Side-chain swaps in an antibody Fv modelled against a plasmid stabilization protein

The starting design is an antibody Fv that sits across a helical face of a plasmid stabilization protein from the Microgenomates group. The target sequence may represent only one domain, and residues are numbered sequentially along each chain, not by an antibody scheme.

Target: MKRVLFHPRSLKFLKKISKSDSTRVLNHISQLENVRKHPNLDIKKLATAKKTYRLRVGTIRVIFEMGENSNIIYIHDIDYRGNIY

Starting design: VH: DVQLQESGPSLVKPSQTLSLTCSVTGDSISSVLGSWIRKFPGNRLEYMGYVDVTDDSGYNPSLKSRISITRDTSKNQYYLDLNSVTTEDTATYYCANFGLNYWGQGTLVTVSA VL: DIVLTQSPATLSVTPGNSVSLSCRASQSVSRDLHWYQQKSHESPRLLIKYASTLESGIPSRFRGRGRGTRFRLSINSVETEDFGMYFCQQTYTANWTFGGGTKLEIK

The two are predicted to dock like this:
């Protein structure tokens, strides 16, 4: 079971948006395993940071950190398209 | 290595509160969301809701006035309370993680006079 | 609520043959559709997530496909341990719903 750690700003964003959007984002995050094993999740590796990726869920973007051998997923930021980087 | 196990009464009278506990071993629930699901006679599955890592919850609208899902991280447990039960609440109750890839064994709860 | 309609309700098959199970959503659920197996006296077991991603530990004879409103689960060369109930589930909306199930039984 992967452990998910949220930066406080990510939690604030999740509480601010609709329940439908937040539930869908949380479900996508809960299904993260290895970034190379998620062909149906819209994940892109960010070239400017080690072990850092962007997940798209509709109009929402999730910036997260995950090593290939780590049981920890660190959610750095969640925001609308264009407000994250 | 992660295991979930439901516990609680197998028989509840109409109008009472159904209270179940999900005990988790093999990992801490402090960073994991927990869910409750039930299966009615006739093989119909219903997602009941979840509790998140900030103790906020999301509930099935059909249950919203009667349901409470909570947790105690010091005991590594999730809880389900369903108020004012009727015979229509007779089902096998499961706890699971949010992604529904780890399930408890289920516990049959019968609501009968 | 999004209604998931599974067909057929019962599917009889001789071990070794292949089958395909259908799940249709009342409105688009994108790829947020998952498949579960439940054998008698067992808990549900996740098989396929996000339409086509095989859960770890699930045999490769299981294959999922689809998006939007039409989804299928295929089992290539059915084995005796595959008999039981199969459910689809959507997580596109906050009110997660399951299909009514397909019973896979020995012919």
């Amino acid at each position: 079971m992967k452990r998910v750690l949220f930066h406080p700003r990510s939690l604030k964003f999740l509480k601010k948006i609709s329940k439908s959007d937040s539930t869908r984002v949380l479900n996508h995050i809960s299904q993260l395993e290895n970034v190379r094993k998620h062909p149906n999740l819209d994940i892109k590796k960010l070239a400017t940071a080690k072990k850092t990726y962007r997940l798209r869920v509709g109009t929402i973007r999730v910036i997260f950190e995950m090593g290939e051998n780590s049981n920890i997923i660190y959610i750095h930021d969640i925001d609308y398209r264009g407000n994250i980087y | 290595d992660v295991q979930l196990q439901e516990s609680g009464p197998s028989l509840v009278k109409p109008s009472q509160t159904l209270s179940l506990t999900c005990s988790v071993t093999g990992d801490s629930i402090s960073s994991v969301l927990g869910s409750w699901i039930r299966k009615f006679p006739g093989n119909r599955l219903e997602y009941m809701g979840y509790v998140d890592v900030t103790d906020d919850s999301g509930y099935n609208p059909s249950l919203k006035s009667r349901i409470s899902i909570t947790r105690d991280t010091s005991k590594n447990q999730y809880y389900l309370d369903l108020n004012s039960v009727t015979t229509e609440d007779t089902a096998t109750y499961y706890c699971a993680n949010f992604g529904l890839n780890y399930w408890g064994q289920g516990t049959l709860v019968t609501v009968s006079a | 609520d999004i209604v998931l309609t599974q067909s057929p309700a019962t599917l009889s098959v001789t071990p070794g043959n292949s089958v395909s199970l259908s799940c249709r959503a009342s409105q688009s659920v994108s790829r947020d559709l998952h498949w579960y197996q439940q054998k008698s006296h067992e808990s549900p077991r996740l098989l396929i997530k996000y339409a086509s991603t095989l859960e770890s530990g699930i045999p490769s004879r299981f294959r999922g496909r689809g998006r939007g409103t039409r989804f299928r689960l295929s089992i290539n060369s059915v084995e005796t341990e595959d008999f039981g109930m199969y459910f689809c589930q959507q997580t596109y909306t906050a009110n997660w719903t399951f299909g009514g199930g397909t019973k896979l039984e020995i012919k």

The light chain meets the target's Arg24, Asn27, His28 and the loop around Asn40. Heavy-chain CDR-H3 lies against the target's Leu26, Asn27 and Gln31, while CDR-H2 reaches Phe6, Leu11, Lys15 and Lys19. All structures and binding changes described here are computational predictions, not observations. Each candidate is built on, and compared with, the best design so far, called the incumbent.

The first candidate combines light-chain Asp32→Glu and Tyr92→Asp, and the modelled interface deteriorates sharply. In the incumbent, Asp32 in CDR-L1 forms a salt bridge with the target's Arg24, and Tyr92 in CDR-L3 packs against the same arginine. The candidate has no reliable placement on the target. Extra negative charge evidently cannot replace this arrangement, although the two effects are not separable.

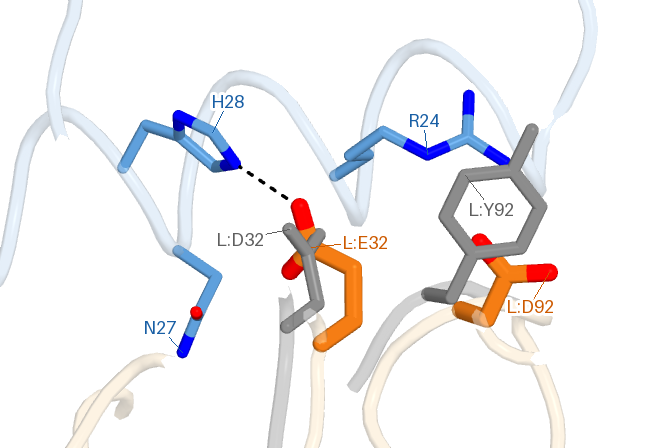
Light-chain Asp32→Glu and Tyr92→Asp near target Arg24, Asn27 and His28, with old side chains in gray, new ones in orange and target residues in blue. Here and below, any dashes link polar atoms that lie close in one sampled model; the text follows the consensus of the predictions, so the two can differ.

Light-chain Thr91→Val is predicted to impair binding severely. This CDR-L3 threonine both packs against the target's Asn27 and hydrogen-bonds to it, and with valine the complex cannot be modelled with confidence. Valine has nearly the same shape but no hydroxyl, which suggests that Asn27 needs a polar partner.

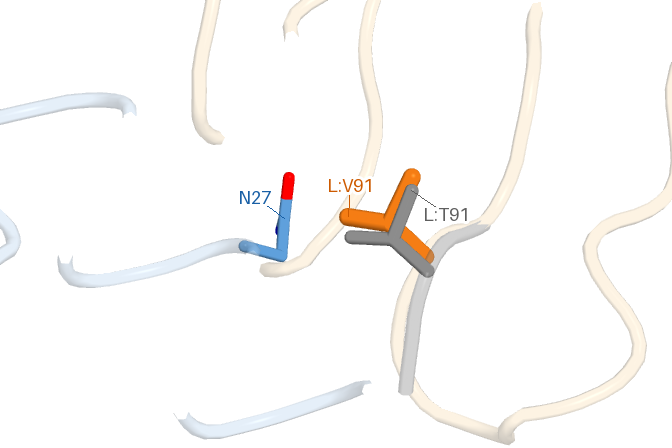
Light-chain Thr91→Val beside target Asn27.

With heavy-chain Ile29→Leu and Ser30→Asn together, the modelled interface improves. Neither original CDR-H1 residue holds a steady contact, whereas Leu29 grazes the target's Met1 and Asn30 its Arg3. Heavy-chain Asp52 gains packing against target Leu26, and heavy-chain Thr54 a backbone hydrogen bond to Lys15. Heavy-chain Val32 leaves Met1, and both an attractive and a repulsive charge pairing with target Glu33 disappear. A small resettling of the Fv may explain the gain, which cannot be assigned to either swap. Both are carried forward.

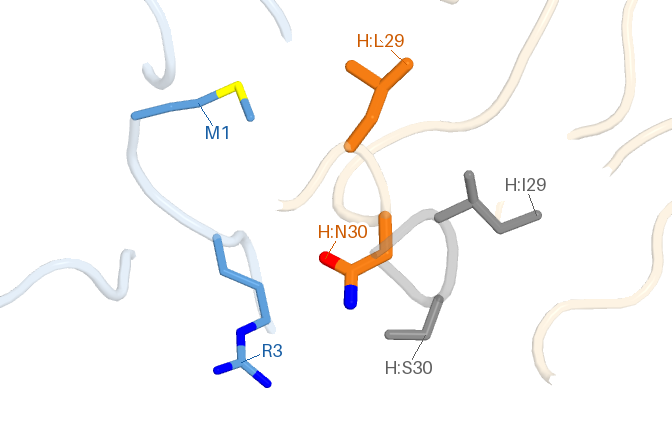
Heavy-chain Ile29→Leu and Ser30→Asn near target Met1 and Arg3, with the old binder superimposed on the new pose.

Light-chain Tyr92→Phe causes a large deterioration of the modelled interface, leaving no dependable pose. Phenylalanine retains the ring that lies against the target's Arg24 and lacks only the hydroxyl. That group has no identified hydrogen bond to the target, so the contacts do not explain this sensitivity.

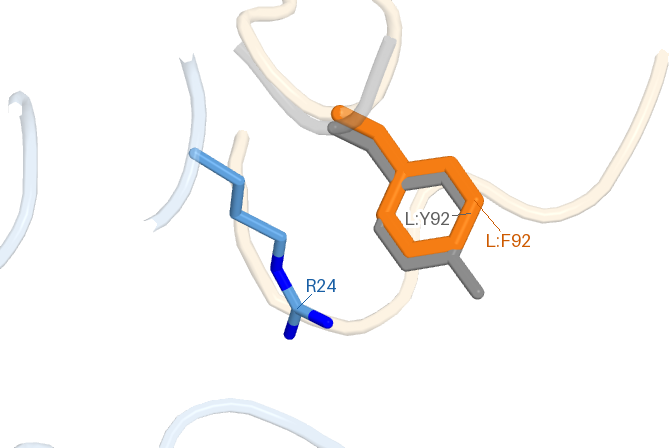
Light-chain Tyr92→Phe beside target Arg24.

The next candidate, heavy-chain Gly99→Asn, is predicted to impair binding greatly. In the incumbent this CDR-H3 glycine only brushes the target's Asn27, Ser30 and Gln31, and with asparagine the placement of the Fv becomes uncertain. There may be little room for a side chain so near the helix, or the loop may need a backbone conformation that favors glycine.

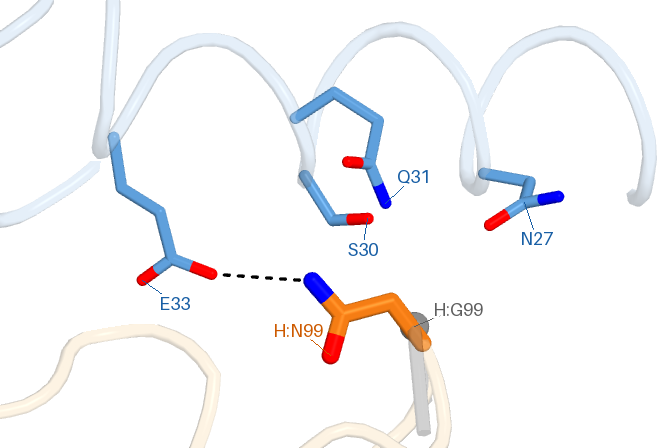
Heavy-chain Gly99→Asn near target Asn27, Ser30, Gln31 and Glu33.

When light-chain Thr91→Leu is tried, the modelled interface deteriorates markedly. Leucine cannot supply threonine's hydrogen bond to the target's Asn27, and no trustworthy pose emerges. As with valine, hydrocarbon seems a poor match for this amide, and the added bulk offers no compensation.

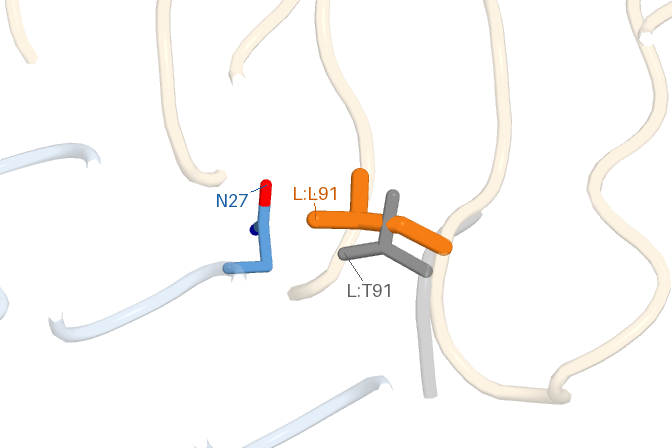
Light-chain Thr91→Leu beside target Asn27.

Light-chain Arg31→Tyr is predicted to improve binding. In the incumbent, this CDR-L1 arginine merely packs against the target's Asn40. Tyrosine preserves that contact and also reaches His28, packing against it and forming a hydrogen bond. A ring bearing a hydroxyl plausibly suits histidine, which is itself both aromatic and polar. Nearby, light-chain Tyr50 gains a hydrogen bond to the backbone of target Asn27, while light-chain Thr53 loses one to Asn40. The candidate becomes the incumbent.

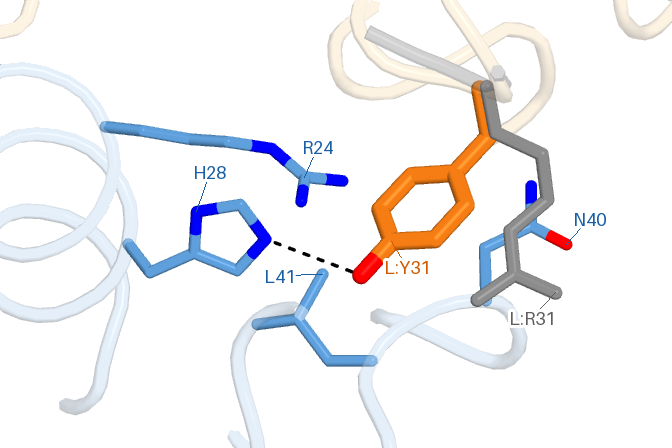
Light-chain Arg31→Tyr among target Arg24, His28, Asn40 and Leu41.

On swapping light-chain Asp32→Ser, the modelled interface deteriorates drastically. The short, neutral serine cannot form aspartate's salt bridge with the target's Arg24, and the Fv no longer adopts a well-defined position. Since the earlier candidate bearing glutamate also fared poorly, both charge and reach may matter, though that candidate carried a second swap.

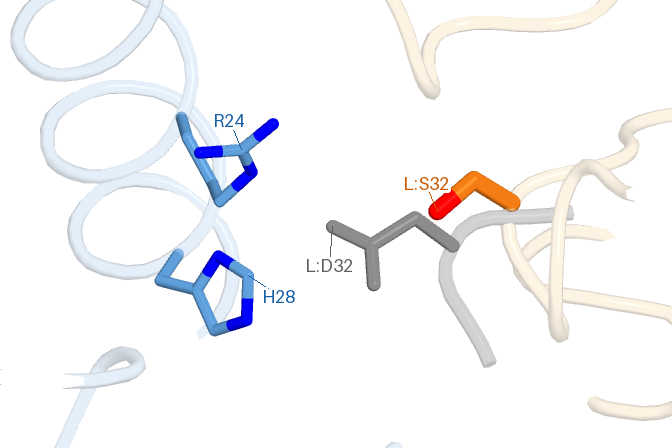
Light-chain Asp32→Ser near target Arg24 and His28.

Heavy-chain Val32→Leu improves the modelled interface. Valine at this CDR-H1 position rests on the target's Leu26 and Ser30. The longer leucine keeps these contacts and extends to Val4, Phe6 and Ile29, apparently filling a hydrophobic patch between strand and helix. Heavy-chain Thr54 also shifts its packing from target Leu11 to Leu14. Leucine is retained in the new incumbent.

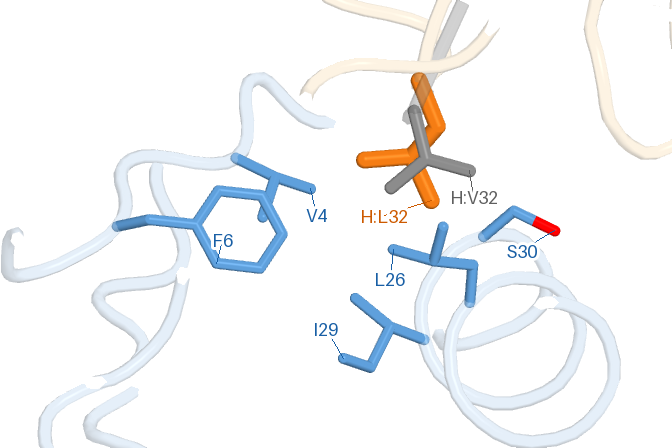
Heavy-chain Val32→Leu with target Val4, Phe6, Leu26, Ile29 and Ser30.

The pair of heavy-chain swaps Gly99→Lys and Tyr102→Trp is predicted to impair binding substantially. Glycine's backbone hydrogen bond to the target's Gln31 gives way to lysine packing against Ser30 and bonding to its backbone. Tryptophan, also in CDR-H3, does not maintain tyrosine's contact with target Met1. The incumbent's hydrogen bond from heavy-chain Asn30 to the backbone of target Val4 is lost too. Either swap could be responsible, but the result fits the idea that position 99 needs to stay small.

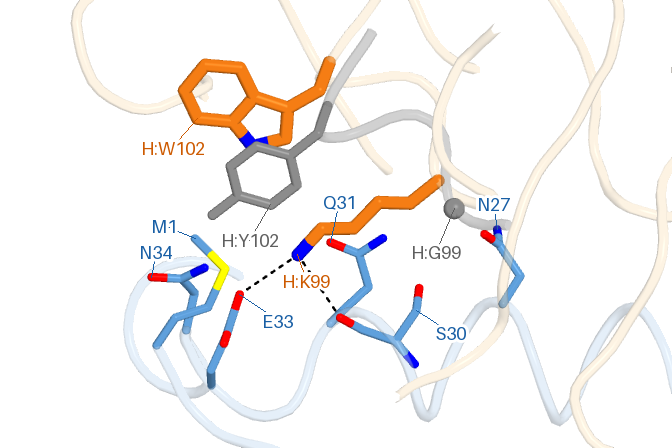
Heavy-chain Gly99→Lys and Tyr102→Trp near target Met1, Asn27, Ser30, Gln31, Glu33 and Asn34.

Combining heavy-chain Tyr50→Leu with light-chain Thr91→Gln makes the modelled interface deteriorate steeply. The swaps remove a CDR-H2 ring that packs against the target's Thr23 and the hydroxyl that bonds to Asn27, and no credible pose remains. Glutamine is polar but may be too long to stand in for threonine, although the accompanying swap prevents a firm conclusion.

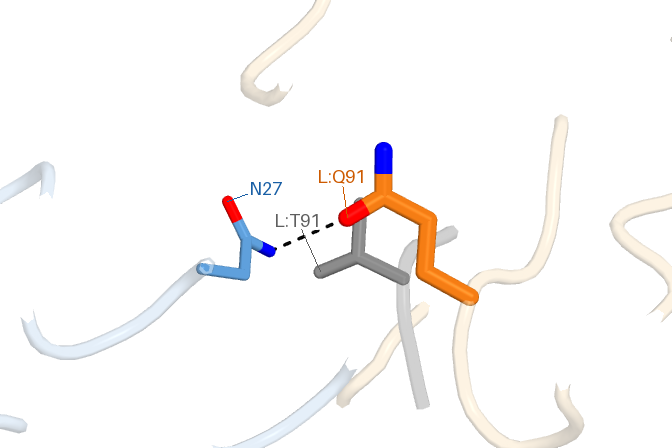
Light-chain Thr91→Gln beside target Asn27.

Light-chain Tyr31→Ile is predicted to impair binding by a wide margin. Isoleucine still touches the target's Asn40 but loses both the packing and the hydrogen bond with His28. Arginine also contacted only Asn40, so the advantage of tyrosine probably lies in engaging the histidine.

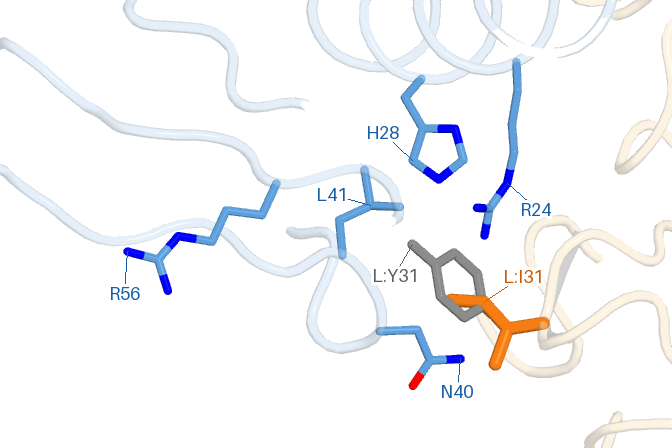
Light-chain Tyr31→Ile among target Arg24, His28, Asn40, Leu41 and Arg56.

With light-chain Ala94→Asp, the modelled interface deteriorates. This CDR-L3 alanine lies against the target's Lys19 and Ser20. Aspartate touches both and adds Thr23, yet forms no salt bridge with the lysine, and heavy-chain Asn30 loses its bond to target Val4. Partly burying an unpaired charge may cost more than the extra contact returns.

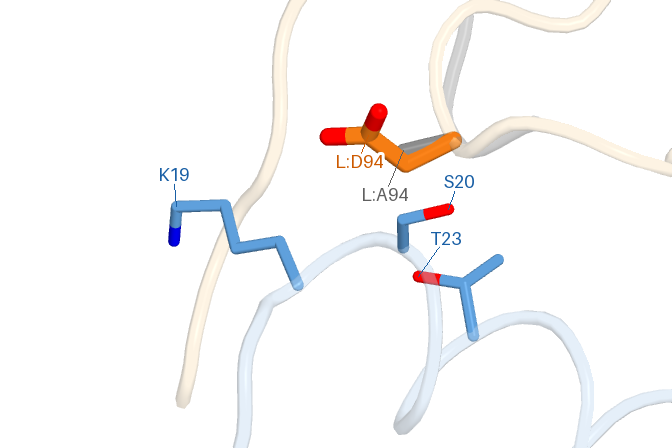
Light-chain Ala94→Asp near target Lys19, Ser20 and Thr23.

For heavy-chain Leu32→Lys, the prediction is greatly impaired binding. Leucine's contacts with the target's Val4, Phe6, Leu26, Ile29 and Ser30 all vanish, and lysine finds no stable partner. A charged side chain is presumably excluded from this largely nonpolar patch.

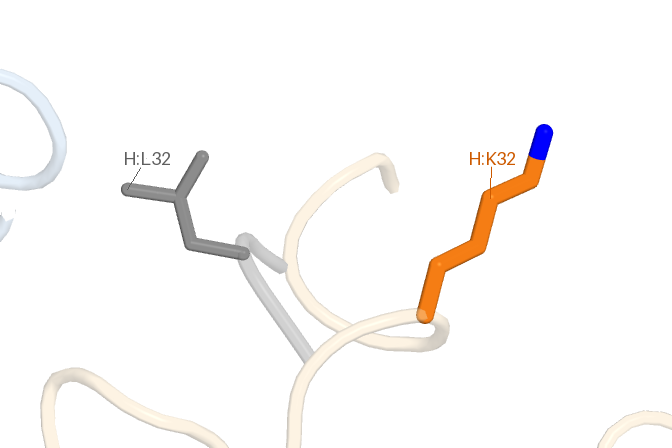
Heavy-chain Leu32→Lys with the old binder superimposed on the new pose, where no target residue is close enough to be drawn.

Heavy-chain Ser28→Glu together with Phe98→Tyr is predicted to impair binding. Serine in CDR-H1 has no lasting contact, whereas glutamate forms a salt bridge with the target's Arg3. Tyrosine in CDR-H3 packs against target Thr23, Leu26 and Asn27, as phenylalanine does. However, heavy-chain Asn30 and Thr54 lose their respective contacts with target Val4 and Leu14. These losses, or burial of the new hydroxyl, may outweigh the salt bridge, but neither swap is tested alone.

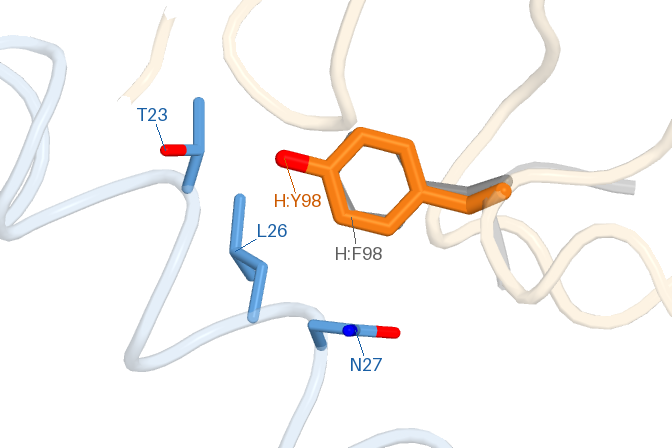
Heavy-chain Phe98→Tyr against target Thr23, Leu26 and Asn27.

The best design overall therefore carries heavy-chain Ile29→Leu, Ser30→Asn and Val32→Leu with light-chain Arg31→Tyr. Its interface is modelled with confidence, and its predicted binding is greatly improved over the start.

Best design: VH: DVQLQESGPSLVKPSQTLSLTCSVTGDSLNSLLGSWIRKFPGNRLEYMGYVDVTDDSGYNPSLKSRISITRDTSKNQYYLDLNSVTTEDTATYYCANFGLNYWGQGTLVTVSA VL: DIVLTQSPATLSVTPGNSVSLSCRASQSVSYDLHWYQQKSHESPRLLIKYASTLESGIPSRFRGRGRGTRFRLSINSVETEDFGMYFCQQTYTANWTFGGGTKLEIK

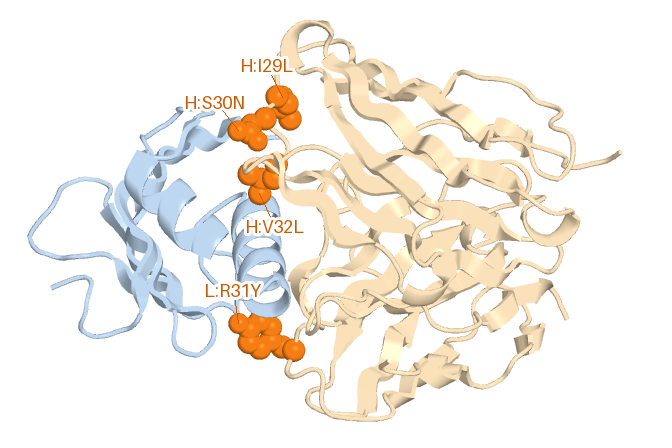
The whole final complex, with the target in pale blue, the binder in pale orange and side chains that differ from the start as orange spheres.

Against this target, the predictions favor a binder that matches both the hydrophobic and the polar side of the central helix. The patch formed by the target's Val4, Phe6, Leu26 and Ile29 prefers leucine at heavy-chain position 32, supported by the Leu29 and Asn30 pair, with Phe98 alongside on Leu26. Target Arg24 is best served by light-chain Asp32 and Tyr92, Asn27 by the small hydroxyl-bearing light-chain Thr91, and His28 by the ring and hydroxyl of light-chain Tyr31. Heavy-chain Gly99 and light-chain Ala94 are best left small. The models disfavor charge in the hydrophobic patch, hydrocarbon in place of hydrogen-bonding groups, and even conservative swaps around the target's Arg24 and Asn27.